The binder covered a surface where two helices and the edge of a β-sheet meet on the target, a ribosomal protein eL8/eL30/eS12/Gadd45 domain-containing protein from Lotharella. The sequence used may be a single domain of it. All structures and binding outcomes described here were computed, and none came from an experiment.

Target sequence: MVSKSASLKMSSALKKKIIMSINENIHKKKTIIGKKNVLKKLCDKKIDTIIACNNIPVYLKIQLRLYSKLYGVKLIEFDGDNIELAIACNLGFRVTVISILR

Starting binder, a 124-residue nanobody (VHH): QVQLVESGGGLVQAGGSLRLSCAASERISRFATMGWFRQAPGKEREFVAAIINFVDYTDYADSVKGRFTISRDNNKNTISLQMNSLKPEDTAVYYCAAVREALTYYSEKDFDHWGQGTQVTVSS

The predicted pose of the binder on its target:
């Protein structure tokens, strides 16, 4: 019998580049952190990219995809949960959603 | 409505080169993934190459690795596919595709926007 379990995984190289890009933008003060803050800022048309951890609720995944299409904003699913994303960004709190400003 | 327009197709001898270009009706930086697919007569559309616009990351089908290079030009608002060492089996209609989500798989169904295609014919 052959197991058919598969998980969606991001390559190590891509994940590192994404982490580096997030941290560069944090240093440049071009990020907004937190679901509520990001959602408030979307209609200002200043968001370039939204990064979400992989353990967000399904309703939020659907909402972010809709907003991505509506506002022309790139959407990245980070290959890690809200704790792993926080650690990658050297943040002292759990992070569900981060946005990069234009 | 997003529009993608391919150009640069044509007839070329085996071993030759072609460069395809894809122009977009909005800024290409608004798409997290852009790429190229191709469809030979009687076959399903297959993935060729992709570029992730958030970072400097490209990916290729095994059949084209080392021969094809995808690139972007933000000034011209295009992506391109440089095709070297062409073989008759590269003969196909080549399509540009785009989606706002960064993809880790490159299935035809995951791309939202498509061009009309450009014919590439490689003669022996």

Residues were numbered sequentially along each chain, without an antibody numbering scheme. At the start, the binder's CDR1 lay by target Gly72 and Lys74, and CDR2 met the helix carrying Leu14, Lys17 and Ile18. CDR3 paired with the strand at Leu75 and reached Arg65 and Lys69 on the other helix. Each design was made from the best one so far, the parent, and compared with it. Edits always refer to binder residues.

Thr104→Val, in CDR3, was predicted to improve binding. Both side chains rested against target Met10. Valine has nearly the shape of threonine, with a methyl in place of the hydroxyl, so it probably made a better partner for the nonpolar methionine. This design became the parent.

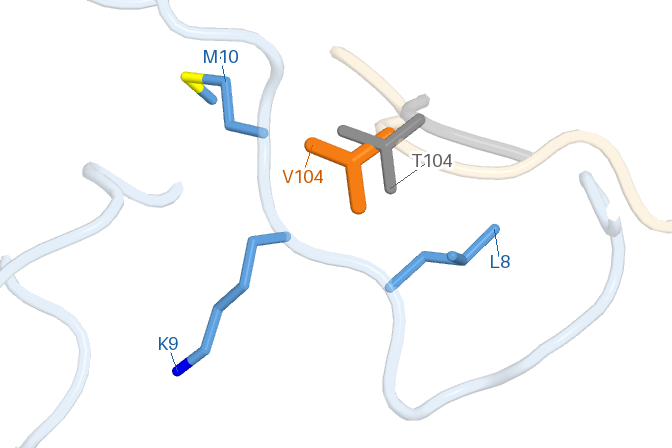
Thr104→Val near target Leu8, Lys9 and Met10, with the old side chain gray, the new one orange and target residues blue. Here and below, any dashes link polar atoms that lie close in one sampled model; the text goes by what most predictions agree on, which may be fewer bonds.

Ser29→Asp in CDR1, Ile52→Leu in CDR2 and Arg100→Tyr in CDR3 together improved predicted binding. Position 29 kept its backbone hydrogen bond to target Lys74, and position 52 stayed against Leu14. Tyr100 retained arginine's contacts with target Ser68, Lys69 and Gly72 and its backbone pairing with Leu75, while also reaching Val73. Binder Tyr57 lost contact with target Ala13. Removing a positive charge and adding a negative one may have suited this lysine-rich surface, but no single edit could be credited. All three were carried forward.

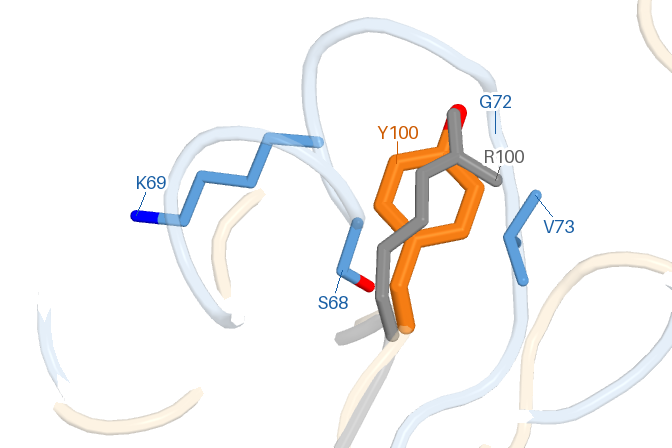
Arg100→Tyr beside target Ser68, Lys69, Gly72 and Val73.

With Val55→Tyr in CDR2, binding was predicted to be severely impaired. Valine had sat against target Lys17 and Ile18. Tyrosine kept Lys17 and hydrogen-bonded to the backbone of Ser21, but left Ile18, and neighbouring binder Phe54 came away from target Thr49, Lys74 and Ile100. The larger ring apparently displaced the loop, costing more than a hydrogen bond could repay.

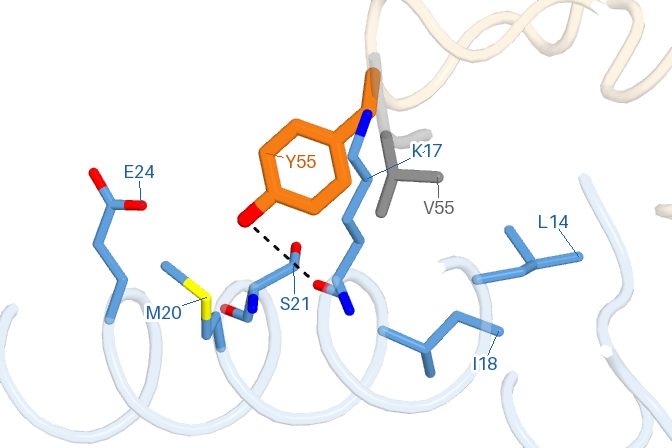
Val55→Tyr along the target helix bearing Lys17, Ile18 and Ser21.

Combining Ala32→Pro, Asp56→Glu and Tyr100→His, one edit in each CDR, greatly impaired predicted binding. The model could not place this binder reliably. In the parent, Ala32 had touched target Lys74, Asp56 had made a backbone hydrogen bond to Lys17, and Tyr100 had covered Ser68, Lys69, Gly72 and Val73. Proline may have strained CDR1, but the three effects could not be separated.

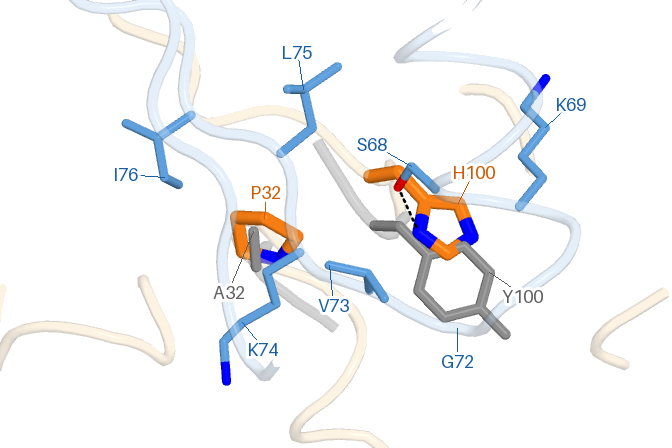
Tyr100→His and Ala32→Pro with the target stretch from Ser68 to Ile76.

Phe31→Ile, in CDR1, was predicted to impair binding sharply. Either residue only grazed target Lys74, and the one contact lost was between binder Arg30 and target Gly72. That hardly explained so large an effect. The phenylalanine may have supported the shape of its own loop.

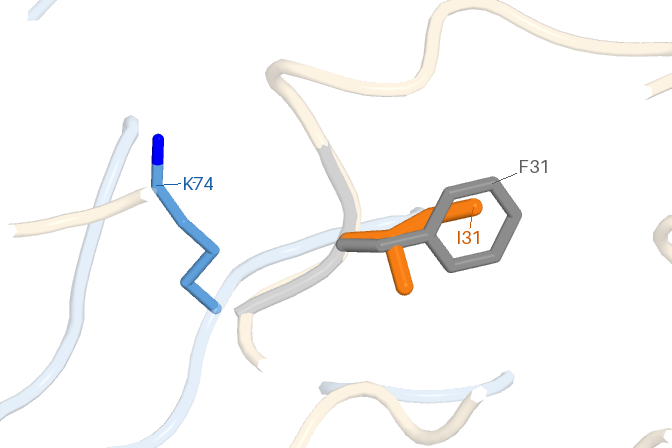
Phe31→Ile near target Lys74.

Predicted binding was impaired by Asp112→Asn in CDR3. Aspartate had formed a salt bridge with target Lys69, whereas the similarly sized but neutral asparagine scarcely reached it. Binder Tyr57 also lost contact with target Lys17. The negative charge was probably what made position 112 useful.

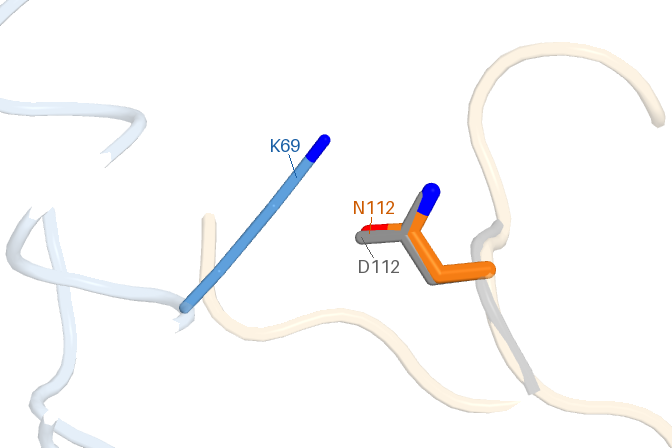
Asp112→Asn opposite target Lys69.

Asn53→Trp, in CDR2, was predicted to impair binding. Tryptophan leaned on target Lys74, which asparagine had only brushed. However, binder Phe54 lost its own contact with that lysine, and Asp56 lost its backbone hydrogen bond to target Lys17. The bulky ring seemed to gain its place by disturbing the rest of the loop.

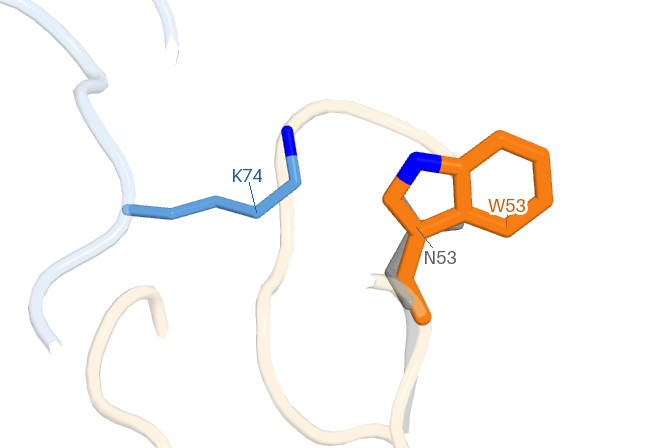
Asn53→Trp beside target Lys74.

Tyr57→Arg, also in CDR2, brought a large impairment in predicted binding. Arginine preserved the hydrogen bond to target Ser11 and the contact with Leu14, but not the contact with Lys17. Binder Leu52 also separated from target Leu14, and Phe54 from Ser21 and Thr49. An aromatic ring can lie along a lysine's hydrocarbon stem, whereas another positive charge would likely be repelled.

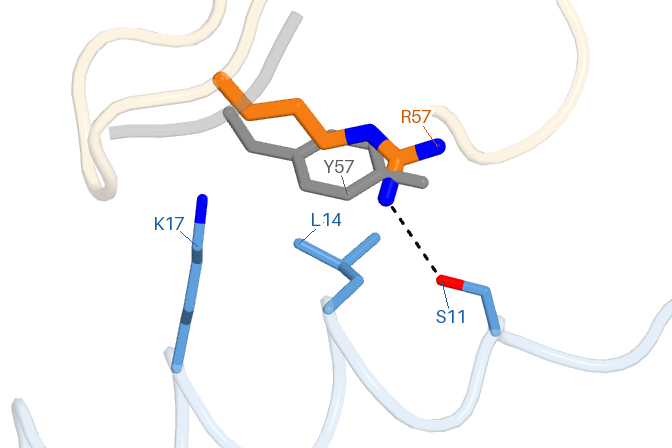
Tyr57→Arg among target Ser11, Leu14 and Lys17.

Three CDR1 edits, Arg27→Tyr, Asp29→Gln and Phe31→Gln, were together predicted to impair binding heavily. Arg27 had been near the like-charged target Arg102, and its replacement made no lasting contact. Gln29 kept the backbone hydrogen bond to target Lys74, and position 31 remained marginal. These contacts did not account for the result, though losing Phe31 had already been costly on its own.

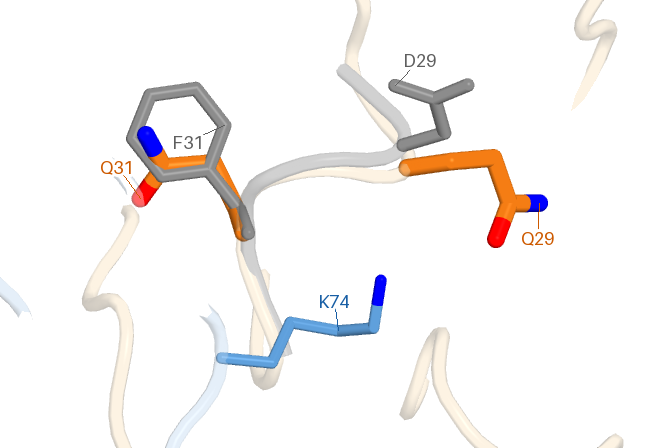
Asp29→Gln and Phe31→Gln near target Lys74.

For Ala32→Gln, Tyr100→Val and Asp112→Tyr together, the prediction was much impaired binding. No dependable binding arrangement emerged. The edits enlarged a small residue next to target Lys74, removed the ring lying over Gly72 and Val73, and took away the acidic partner of Lys69. Any of these could have contributed.

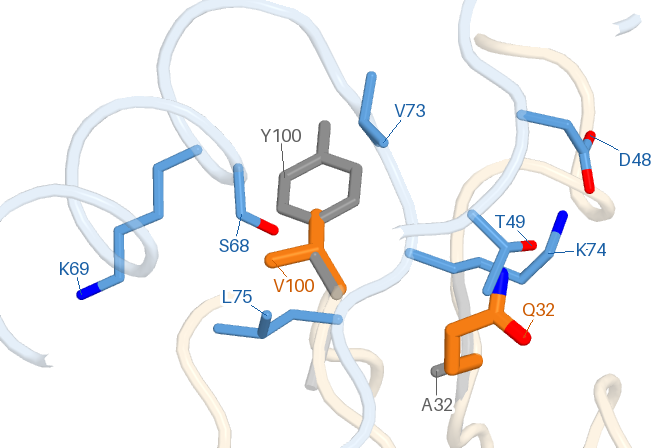
Tyr100→Val and Ala32→Gln laid onto the parent's pose, with target Ser68, Lys69, Val73, Lys74 and Leu75.

Tyr100→Ala alone was predicted to impair binding greatly. The backbone pairing with target Leu75 survived, but the contacts with Ser68, Lys69, Gly72 and Val73 vanished. Binder Arg30 moved away from target Arg102 and hydrogen-bonded to the backbone of Lys69, while binder Phe54 left Lys74. Backbone pairing was evidently not enough without a side chain covering the end of the helix.

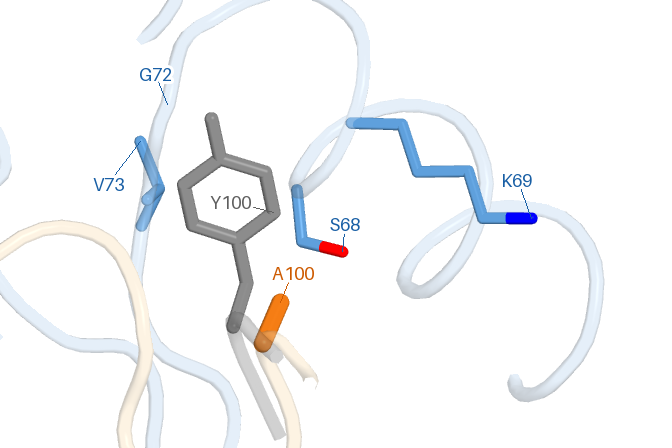
Tyr100→Ala facing target Ser68, Lys69, Gly72 and Val73.

Arg30→Leu, in CDR1, strongly impaired predicted binding. Arginine had lain against target Gly72, close to the positive Arg102. Leucine removed that apparent charge conflict but made only glancing contact with Gly72, Lys74 and Arg102. Arginine's reach and polar tip probably mattered more than any repulsion.

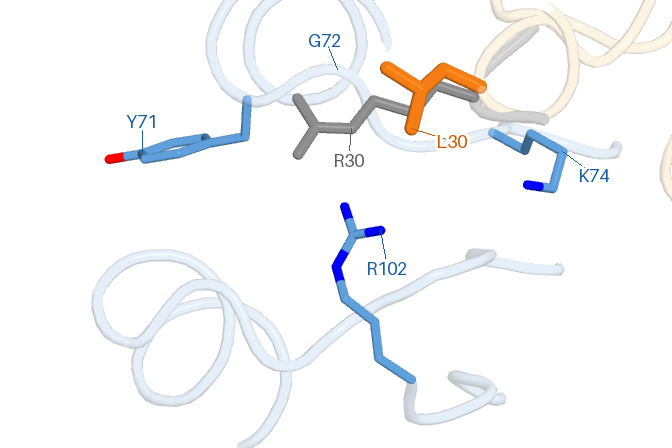
Arg30→Leu near target Tyr71, Gly72, Lys74 and Arg102.

Binding was predicted to be badly impaired by Asp29→Pro, Leu52→Ala and Asp112→Tyr together. The binder's position on the target became uncertain. Proline lacks a backbone NH and might have disrupted the hydrogen bond to target Lys74, alanine offered less surface to Leu14, and tyrosine could not form a salt bridge with Lys69. Their individual shares remained unknown.

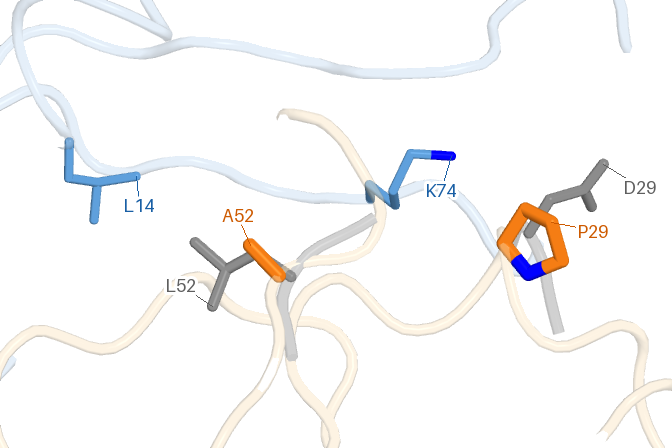
Asp29→Pro and Leu52→Ala with target Lys74 and Leu14.

Tyr100→Ile was predicted to impair binding by a wide margin. Isoleucine held on to target Ser68, Lys69 and the Leu75 backbone, but missed Gly72 and Val73. The binder shifted, with its Asp112 gaining a salt bridge to target Arg65, its Arg30 leaving target Arg102 and its Phe54 leaving Lys74. As with alanine, the side chain appeared too short, and hydrophobicity did not compensate.

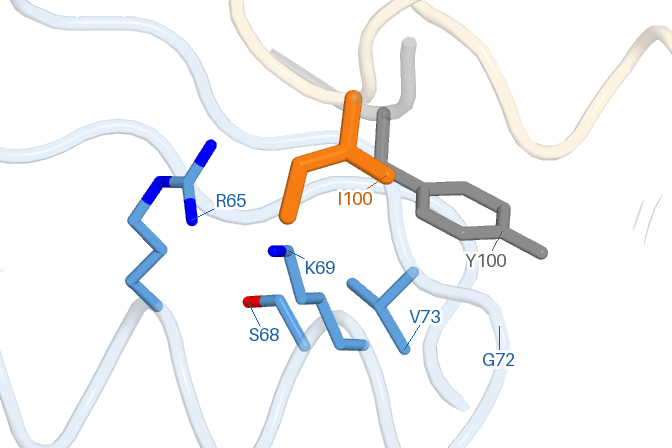
Tyr100→Ile with target Arg65, Ser68, Lys69, Gly72 and Val73.

Phe54→Leu, in CDR2, impaired predicted binding. Phenylalanine had nestled between helix and sheet, touching target Ile18, Ser21, Ile22, Thr49, Lys74, Ile76 and Ile100. Leucine retained only Ile76. This largely nonpolar hollow seemed to need the breadth of an aromatic ring to reach both walls.

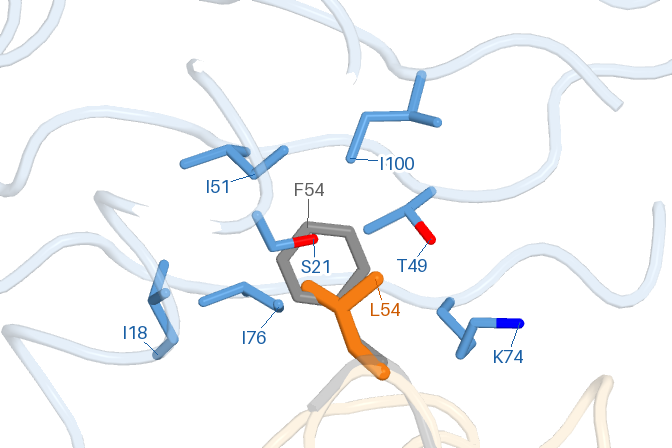
Phe54→Leu among target Ile18, Ser21, Thr49, Lys74, Ile76 and Ile100.

With Tyr57→Lys, the model predicted greatly impaired binding. Lysine stayed against target Leu14 but lost both the Ser11 hydrogen bond and the Lys17 contact. Since arginine had kept the hydrogen bond and also fared poorly, the likelier shared cause was the exchange of a ring for a positive charge beside Lys17.

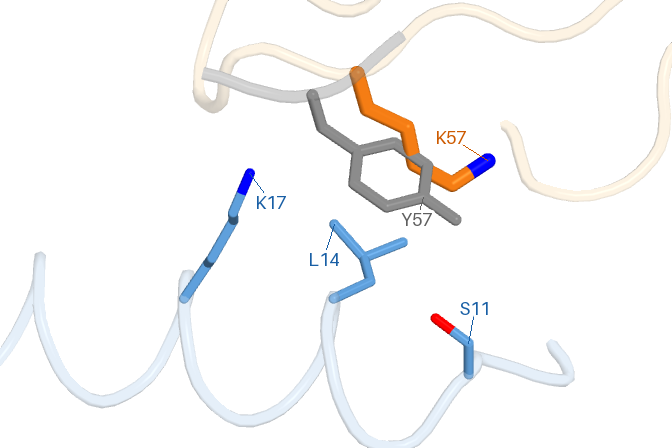
Tyr57→Lys next to target Ser11, Leu14 and Lys17.

Arg30→Leu, Tyr100→Ser and Val104→Leu were jointly predicted to impair binding severely. The complex could not be modelled with confidence. Two of the edited side chains had covered target Gly72, and the third had touched Met10. Arg30→Leu and shortening position 100 had each been damaging alone, so little could be inferred about leucine at 104.

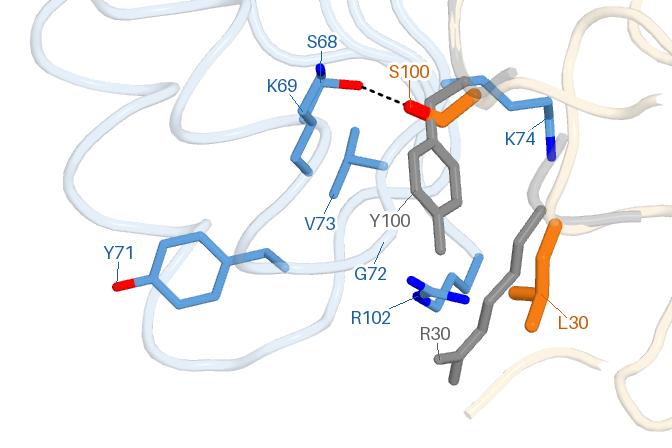
Tyr100→Ser and Arg30→Leu around target Ser68, Lys69, Gly72, Val73 and Arg102.

Ala102→Met, in CDR3, was predicted to improve binding. Methionine kept alanine's backbone pairing with target Leu75 and its contact with Ile76, and extended to Ile18. Its flexible, nonpolar side chain probably filled spare room between strand and helix, next to the hollow holding binder Phe54. This design became the parent.

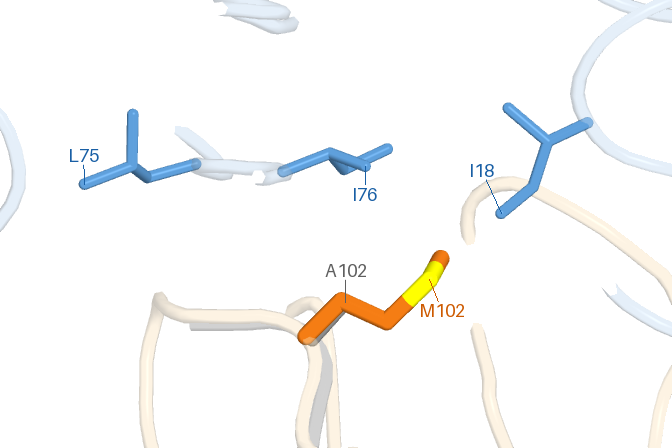
Ala102→Met with target Ile18, Leu75 and Ile76.

Tyr105→Ile, in CDR3, left predicted binding essentially unchanged. Both residues lay against target Leu8, and binder Val104 picked up a contact with target Ser5. Nonpolar contact at this edge apparently did not require a ring. The parent was retained.

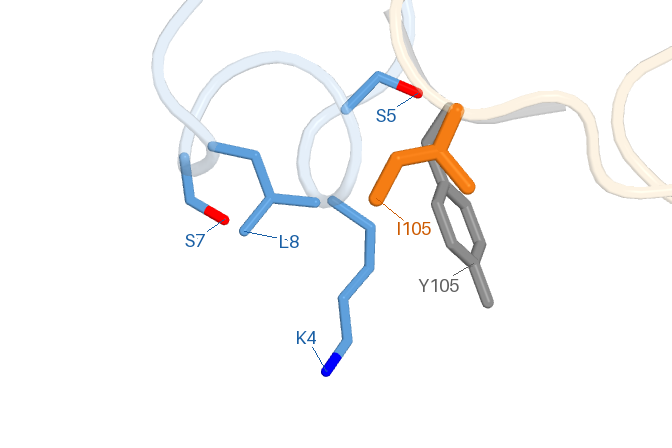
Tyr105→Ile near target Lys4, Ser5, Ser7 and Leu8.

The best design overall carried Ser29→Asp, Ile52→Leu, Arg100→Tyr, Ala102→Met and Thr104→Val. It was predicted to bind far better than the starting nanobody, and its interface was modelled with confidence.

Final sequence: QVQLVESGGGLVQAGGSLRLSCAASERIDRFATMGWFRQAPGKEREFVAAILNFVDYTDYADSVKGRFTISRDNNKNTISLQMNSLKPEDTAVYYCAAVYEMLVYYSEKDFDHWGQGTQVTVSS

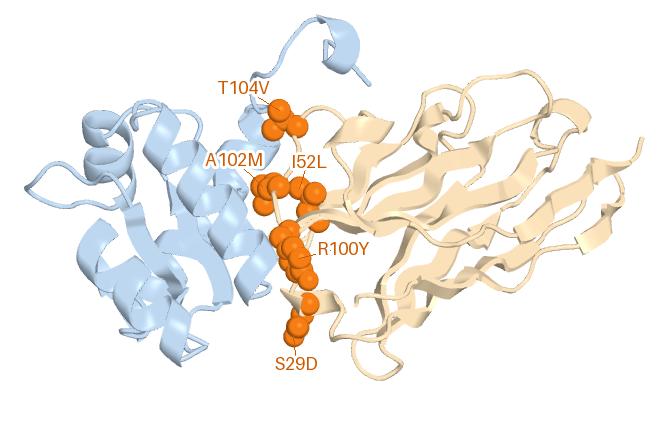
The final complex, with the target pale blue, the binder pale orange and side chains that differ from the start as orange spheres.

The predictions favored a binder that paired its CDR3 backbone with target Leu75 and filled the nonpolar surface around Ile18 and Ile76, using phenylalanine at binder position 54 and methionine at 102. Binder position 100 needed a large side chain that reached target Gly72, with tyrosine also covering Val73. Along the target's first helix, the preferred binder residues were a compact valine at 55 against Ile18 and tyrosine at 57 across Leu14 and Lys17. At the rim, they were valine at 104 against target Met10, aspartate at 112 opposite Lys69 and arginine at 30 over Gly72. Binder Phe31 was worth keeping despite its slight contact, while position 105 accepted tyrosine or isoleucine. Binder Glu101 formed a salt bridge with target Arg65 but was never varied.

The predictions disfavored bulky rings at binder positions 53 and 55, positive charge at 57, smaller side chains at 54 and 100, and loss of the charged residues at 30 and 112. Added contact paid off in the models when it left the existing interface intact, and not when it displaced neighbouring residues.